# A minibinder against a DUF1798 family protein

The target is a DUF1798 family protein from Bacillaceae: MHGNHRLKELTELMLHYSGFIMNRFEQAKGTGEKGDFFEEVKPFADEVRVRAGEWKAETLVWLEQNPQRNLHPKQIDATADNIEMVSIQAFFPETSRKRFMGHIQSIDYVLQSLLDLIKK

The starting design is a 78-residue minibinder: DINLHEFSIARLLGLADALLDQLEAKGEPFKGDVDELRSKYDKAADKHNNSPKDDPEANAIITAALIAVITRLMELLS

This is the structural model for those sequences.
């Protein structure tokens, strides 16, 4: 293998997206204003989808070669789905904080777990 | 116009959930619609979570259900 450099970069990028998504949600809640779907929401969601897809593919290959006791392919699939979901939801102040935060926490847990494993 | 057929299921789920929350925020006149559409959303989400990712037949059913939910939500919110 050519090392974990690309996977580490993608995982850090995903953590950056998660932080941005969280901050954008708090901004939407504070102002009460929706994001413009075509000017803001869709371009961001498209970017997240592309990068989450890349992250998912690289992580699944890594896990096949490095089986883990507490990190499974199903969690990777769910994380890619969840970050796409929240990348839309973050722009709408009416979004349930409880459901949104549940997804963010799940995303961050998996991303941080993977980052810890590949840093070793 | 939004081309929902280009959306991944994850994106359709995110949009539908956000629109459901928007309709719910409009209050009691829409409670029946919200309850019905959340039920359809939950059924689609459950099928997605319990289906293989590369199941084209399941994916088509889930996609069609979510697009129908989103289309109805957009009508009610317009």
């Amino acid at each position: 293998m050519h090392g974990n450099h690309r996977l580490k970069e993608l995982t850090e990028l995903m953590l950056h997206y998660s932080g941005f998504i969280m901050n954008r949600f708090e901004q939407a809640k504070g102002t009460g204003e929706k994001g413009d779907f075509f000017e803001e929401v869709k371009p961001f969601a498209d970017e997240v989808r592309v990068r989450a897809g890349e992250w998912k593919a690289e992580t699944l290959v890594w896990l096949e070669q490095n089986p883990q006791r507490n990190l499974h392919p199903k969690q990777i699939d769910a994380t890619a789905d969840n970050i796409e979901m929240v990348s839309i939801q973050a722009f709408f102040p009416e979004t349930s904080r409880k459901r949104f935060m549940g997804h963010i926490q799940s995303i961050d847990y998996v991303l941080q777990s993977l980052l810890d494993l590949i840093k070793k | 116009d939004i081309n929902l057929h280009e959306f991944s299921i994850a994106r359709l789920l995110g949009l539908a959930d956000a629109l459901l929350d928007q309709l719910e925020a409009k209050g009691e006149p829409f409670k029946g619609d919200v309850d019905e559409l959340r039920s359809k959303y939950d059924k689609a989400a459950d099928k997605h979570n319990n289906s293989p990712k590369d199941d084209p037949e399941a994916n088509a059913i889930i996609t069609a259900a979510l697009i129908a939910v989103i289309t109805r939500l957009m009508e009610l919110l317009s």

The site is mostly helical. Target M85 and I88 form a nonpolar middle, beside the acids D81 and E84, while target loops supply F37, F38, F92 and a polar stretch from E94 to S96, near R99. The binder lays helix 1 across this surface, with further contacts from its N-terminal loop, helix 2 and the following loop.

All structures and binding effects here are inferred by computation, not observed in experiments. Each mutant makes one swap in the reference, the best binder so far, and is judged against it.

## Helix 1 and the target surface

D21Y is predicted to weaken binding. In helix 1, binder D21 forms a salt bridge with target R99, hydrogen-bonds to the backbone of S96 and rests against E94 and T95. Tyrosine reaches all these residues, but loses the backbone bond and offers R99 only a neutral hydrogen bond. Binder L13 also leaves target M85, so the cost may not be purely local.

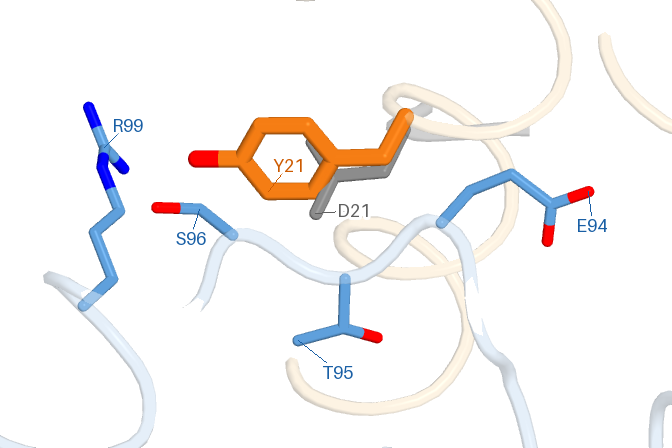
D21Y beside target E94, T95, S96 and R99, with the old side chain gray, the new one orange and target residues blue. The close-ups each come from a single predicted structure, whose polar contacts are dashed; the text follows the consensus of the predictions, so the two can differ.

A10I is expected to be a much weaker binder. The helix 1 alanine sits against target D81 and E84, and with isoleucine there the binder cannot be placed reliably. A branched, greasy side chain probably has too little room beside those carboxylates.

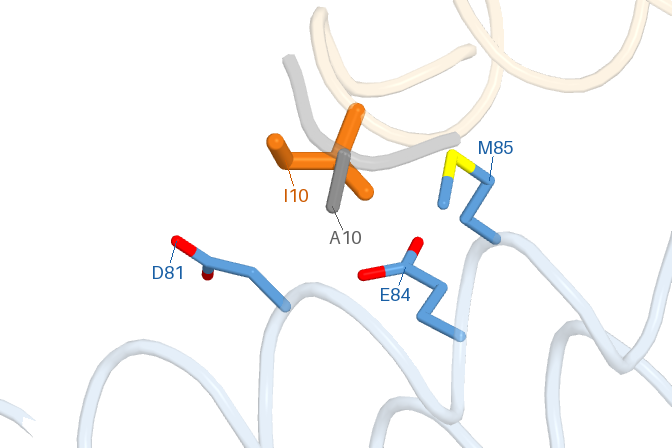
A10I with target D81, E84 and M85.

The calculation strongly disfavors G14A. Binder G14, a turn further along, only grazes target M85, I88 and Q89, yet adding a methyl leaves the bound arrangement uncertain. I suspect the missing side chain is what lets the helix lie close to the target.

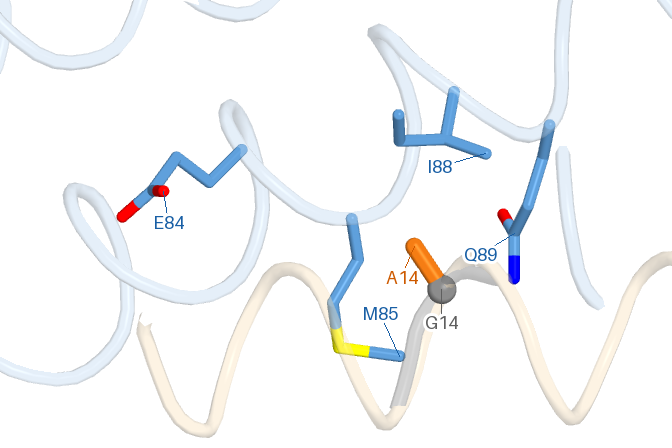
G14A laid onto the reference pose, with target E84, M85, I88 and Q89.

## The N-terminal loop

F7I is predicted to impair binding. The binder's phenylalanine leans on target F37, whereas isoleucine finds no lasting partner. Binder L13 and L15 also lose their contacts with target M85 and I88, suggesting that the aromatic pair helps seat helix 1.

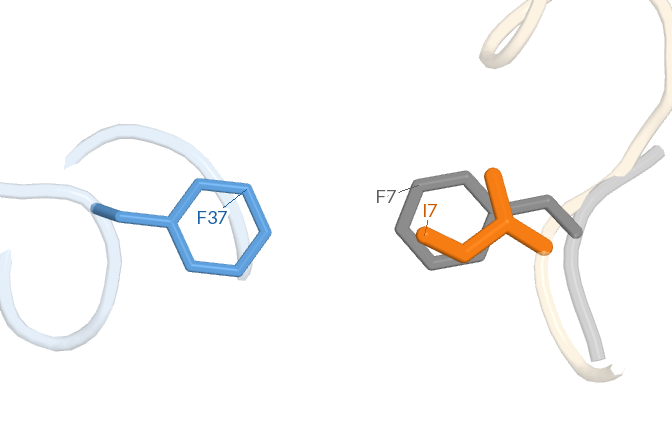
F7I with target F37.

With I2F, we expect a weaker binder. Either side chain in this loop position lies against target F37 and F38, so the contacts do not explain the loss. The starting design remains the reference.

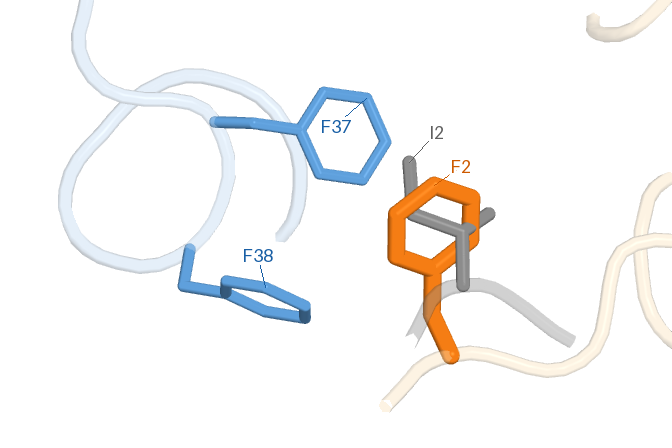
I2F next to target F37 and F38.

## Helices 2 and 3 and their connecting loop

R38D is predicted to weaken binding greatly. Binder R38, in helix 2, lies near target R99, and on paper an aspartate would turn repulsion into attraction. Instead, the mutant has no dependable binding geometry. The contacts leave the cause open, though the arginine may matter to the binder's own fold or charge balance.

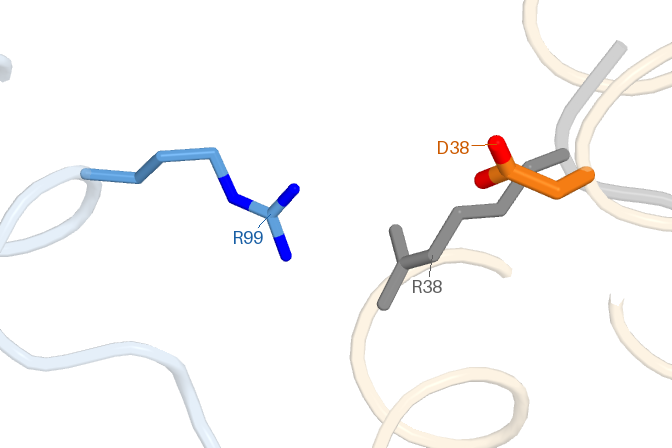
R38D with target R99.

K53R is predicted to strengthen binding greatly, and becomes the reference. From the loop after helix 2, both lysine and arginine touch target D77 and form a salt bridge with target D81. No new contact explains the gain, but arginine's flat guanidinium group may engage the carboxylate with better hydrogen-bond geometry.

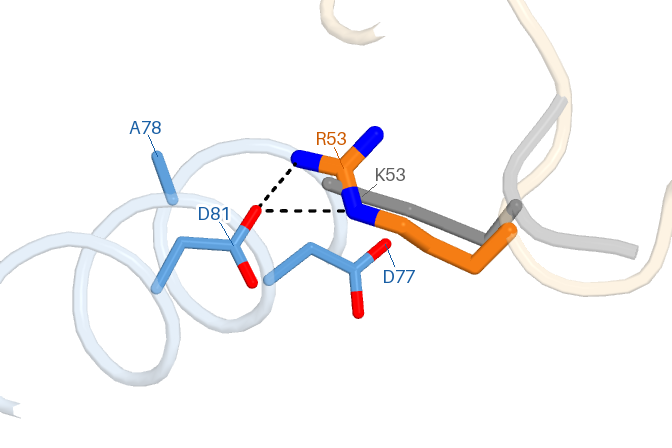
K53R beside target D77, A78 and D81.

E57K leaves predicted binding about the same and is not kept. Neither side chain makes a persistent contact with the target from helix 3, which probably explains why a charge reversal matters so little.

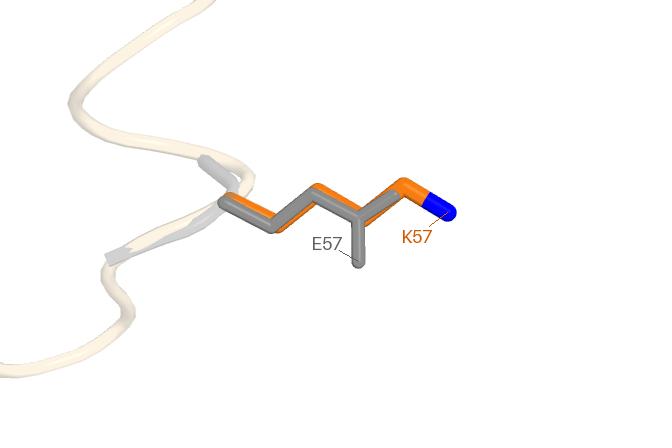
E57K, with no target residue near enough to be drawn.

## The middle of the site

L13K is strongly disfavored by the calculation. Binder L13 lies against target M85, and lysine preserves that contact, but the hydrogen bond from binder H48 to target D81 disappears. A charge beside methionine is probably costly to bury, and may also disturb the neighboring helix 2.

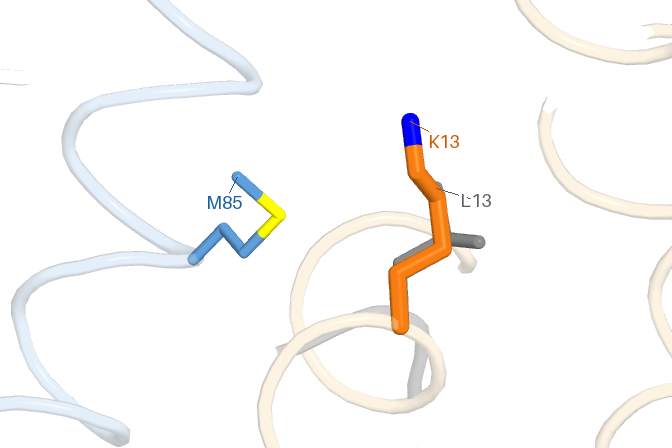
L13K with target M85.

L15F is expected to be a much stronger binder and is carried forward. The ring keeps leucine's contact from helix 1 to target I88, while binder R11 loses some packing against target D46. The broader side chain may cover the nonpolar surface better, although it gains no new partner that would account for the improvement.

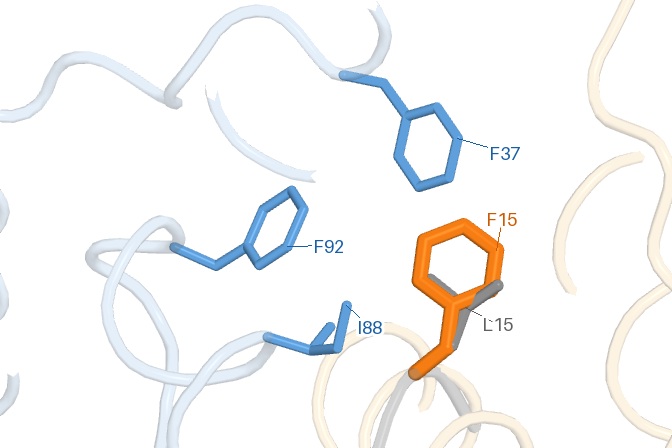
L15F among target F37, I88 and F92.

R11Q is predicted to improve binding, and joins K53R and L15F in the reference. The helix 1 arginine forms salt bridges with target D46 and E84, but also sits near the positive target R49. Glutamine gives up the bridges, hydrogen-bonds to D46, and retains both the bond to the target A45 backbone and the contact with I88.

Elsewhere, binder F7 now meets target K42, binder S8 meets target R49, and binder F15 reaches target F37. My reading is that a shorter, neutral side chain relieves repulsion and lets its neighbors settle in.

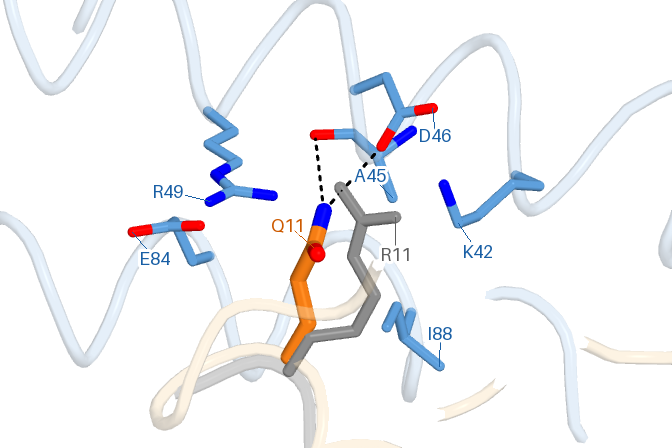
R11Q with target K42, A45, D46, R49, E84 and I88.

Y41G makes little difference to computed binding, so the reference stands. The helix 2 tyrosine only brushes target M85, and glycine loses even that. Binder D1 picks up a contact with target F38, without evident benefit.

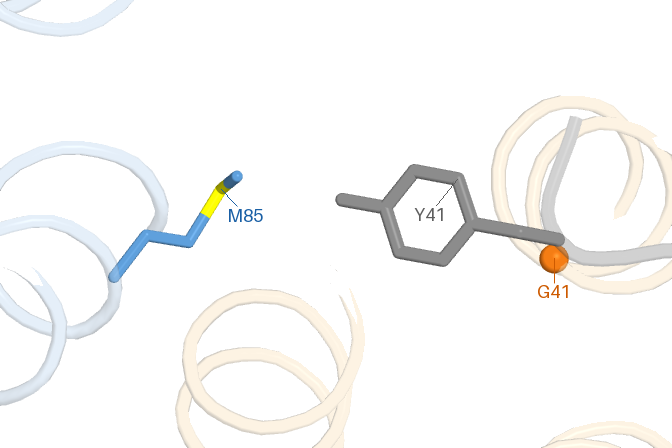
Y41G with target M85.

## The target loops beside helix 1

A18T is expected to bind about as well as the reference and is not adopted. Threonine keeps alanine's contact with target F92 and adds a hydrogen bond to target T95. That bond may simply repay the cost of taking the hydroxyl out of water.

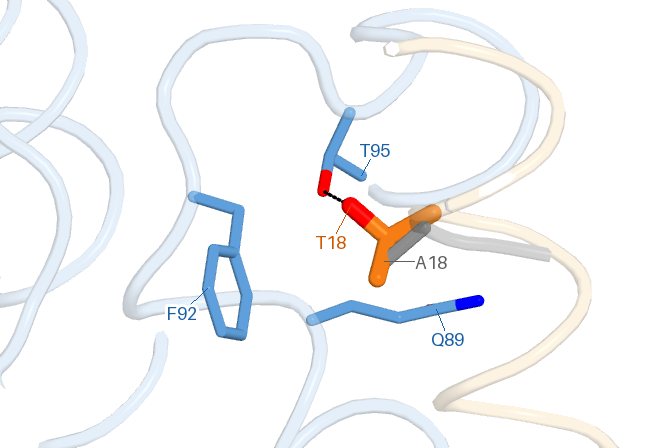
A18T near target Q89, F92 and T95.

The calculation is indifferent to D21W, and aspartate stays. Tryptophan spreads over target E94, T95 and S96, sacrificing the backbone hydrogen bond and the salt bridge to target R99. Its large surface may compensate in a way that tyrosine's does not, but the two swaps are made in different references and cannot be compared cleanly.

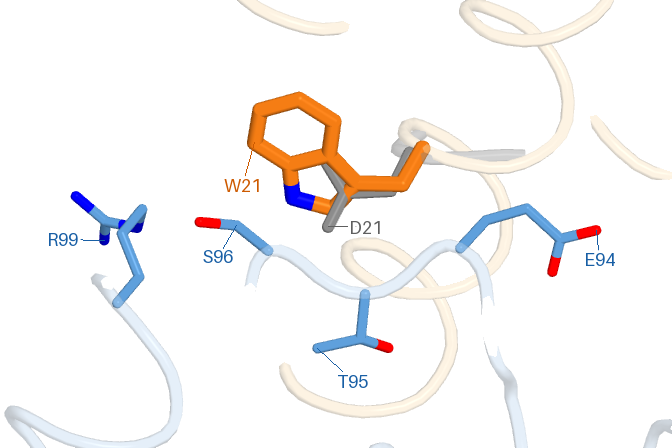
D21W with target E94, T95, S96 and R99.

Q22E has no appreciable predicted effect and is also left behind. Binder Q22 hydrogen-bonds to target K34 and touches target E94. Glutamate makes a salt bridge with K34, but remains beside the acidic E94, so attraction and repulsion may cancel. Meanwhile, binder F15 gains contact with target F92, and binder D21 loses contact with target E94.

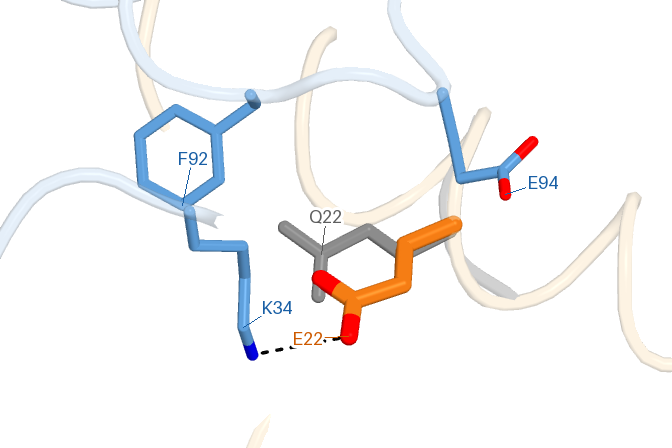
Q22E beside target K34, F92 and E94.

## Around target M85

With Y41F, predicted binding is essentially unchanged, and tyrosine is retained. The glancing contact with target M85 lapses, as it does with glycine. Together, the two mutants suggest that neither the hydroxyl nor the ring contributes much to the interface.

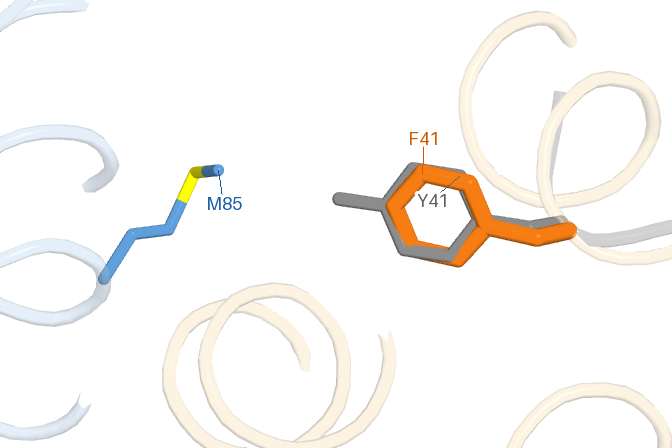
Y41F with target M85.

G14F is predicted to impair binding severely. Where glycine skims target M85, I88 and Q89, phenylalanine meets target K34, F37, V41, I88, F91 and F92, with the binder in a shifted pose. Binder Q11 and F15 gain contacts with target F37 and F38, respectively, and binder D17 pairs with target K34. In the N-terminal loop, however, binder I2 leaves target F37, and binder E6 and S8 let go of target R49. As with alanine, a side chain here seems incompatible with the original seating, and the new contacts do not make up for it.

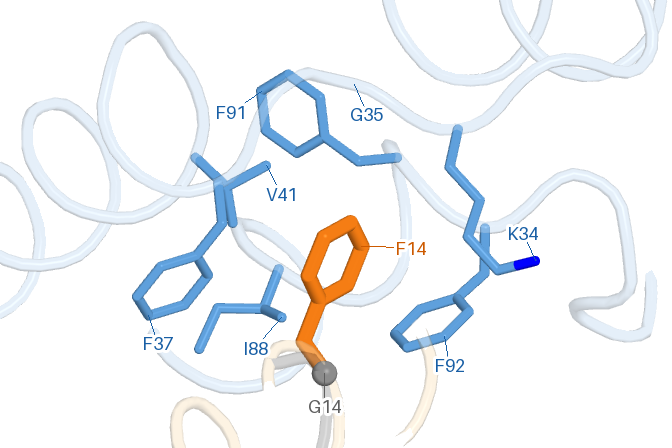
G14F with the old binder laid onto the new pose, showing target K34, G35, F37, V41, I88, F91 and F92.

## The whole interface

The best design overall is R11Q+L15F+K53R, which is expected to be a much stronger binder than the starting design.

Its sequence is: DINLHEFSIAQLLGFADALLDQLEAKGEPFKGDVDELRSKYDKAADKHNNSPRDDPEANAIITAALIAVITRLMELLS

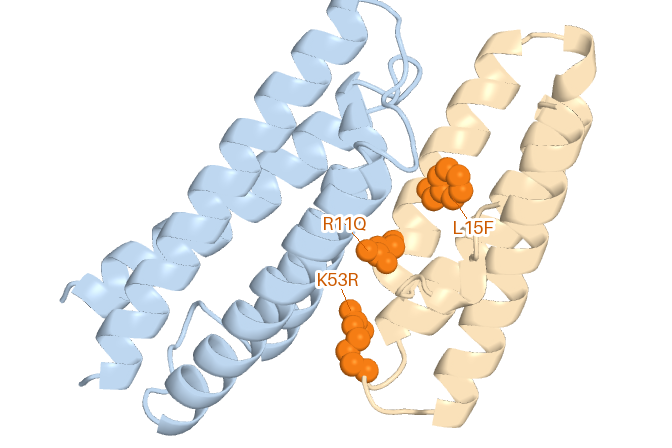
The final complex, with the target pale blue, the binder pale orange and the side chains of R11Q+L15F+K53R as orange spheres.

The predictions favor a helix lying close against target M85 and I88, with alanine at binder position 10 and glycine at 14. Around these small residues they favor nonpolar ones: binder L13 on target M85, and binder F15 on target I88 and F37. In the binder's N-terminal loop, isoleucine at 2 and phenylalanine at 7 are the preferred partners for the target's F37 and F38 patch.

Among polar positions, the calculation prefers a neutral glutamine at binder 11, amid the target's mixed charges, and arginine at binder 53, facing target D81. Binder D17 and D21 pair with target R99, while binder S8 and H48 hydrogen-bond to target E84 and D81. Of these binder residues only D21 is varied, and it tolerates tryptophan. Binder positions 18, 22, 41 and 57 accept the swaps tried without predicted gain.

The changes to avoid most, on these predictions, are added bulk at binder 10 or 14, lysine at 13 and aspartate at 38. Phenylalanine at 2, isoleucine at 7 and tyrosine at 21 carry smaller but clear computed penalties.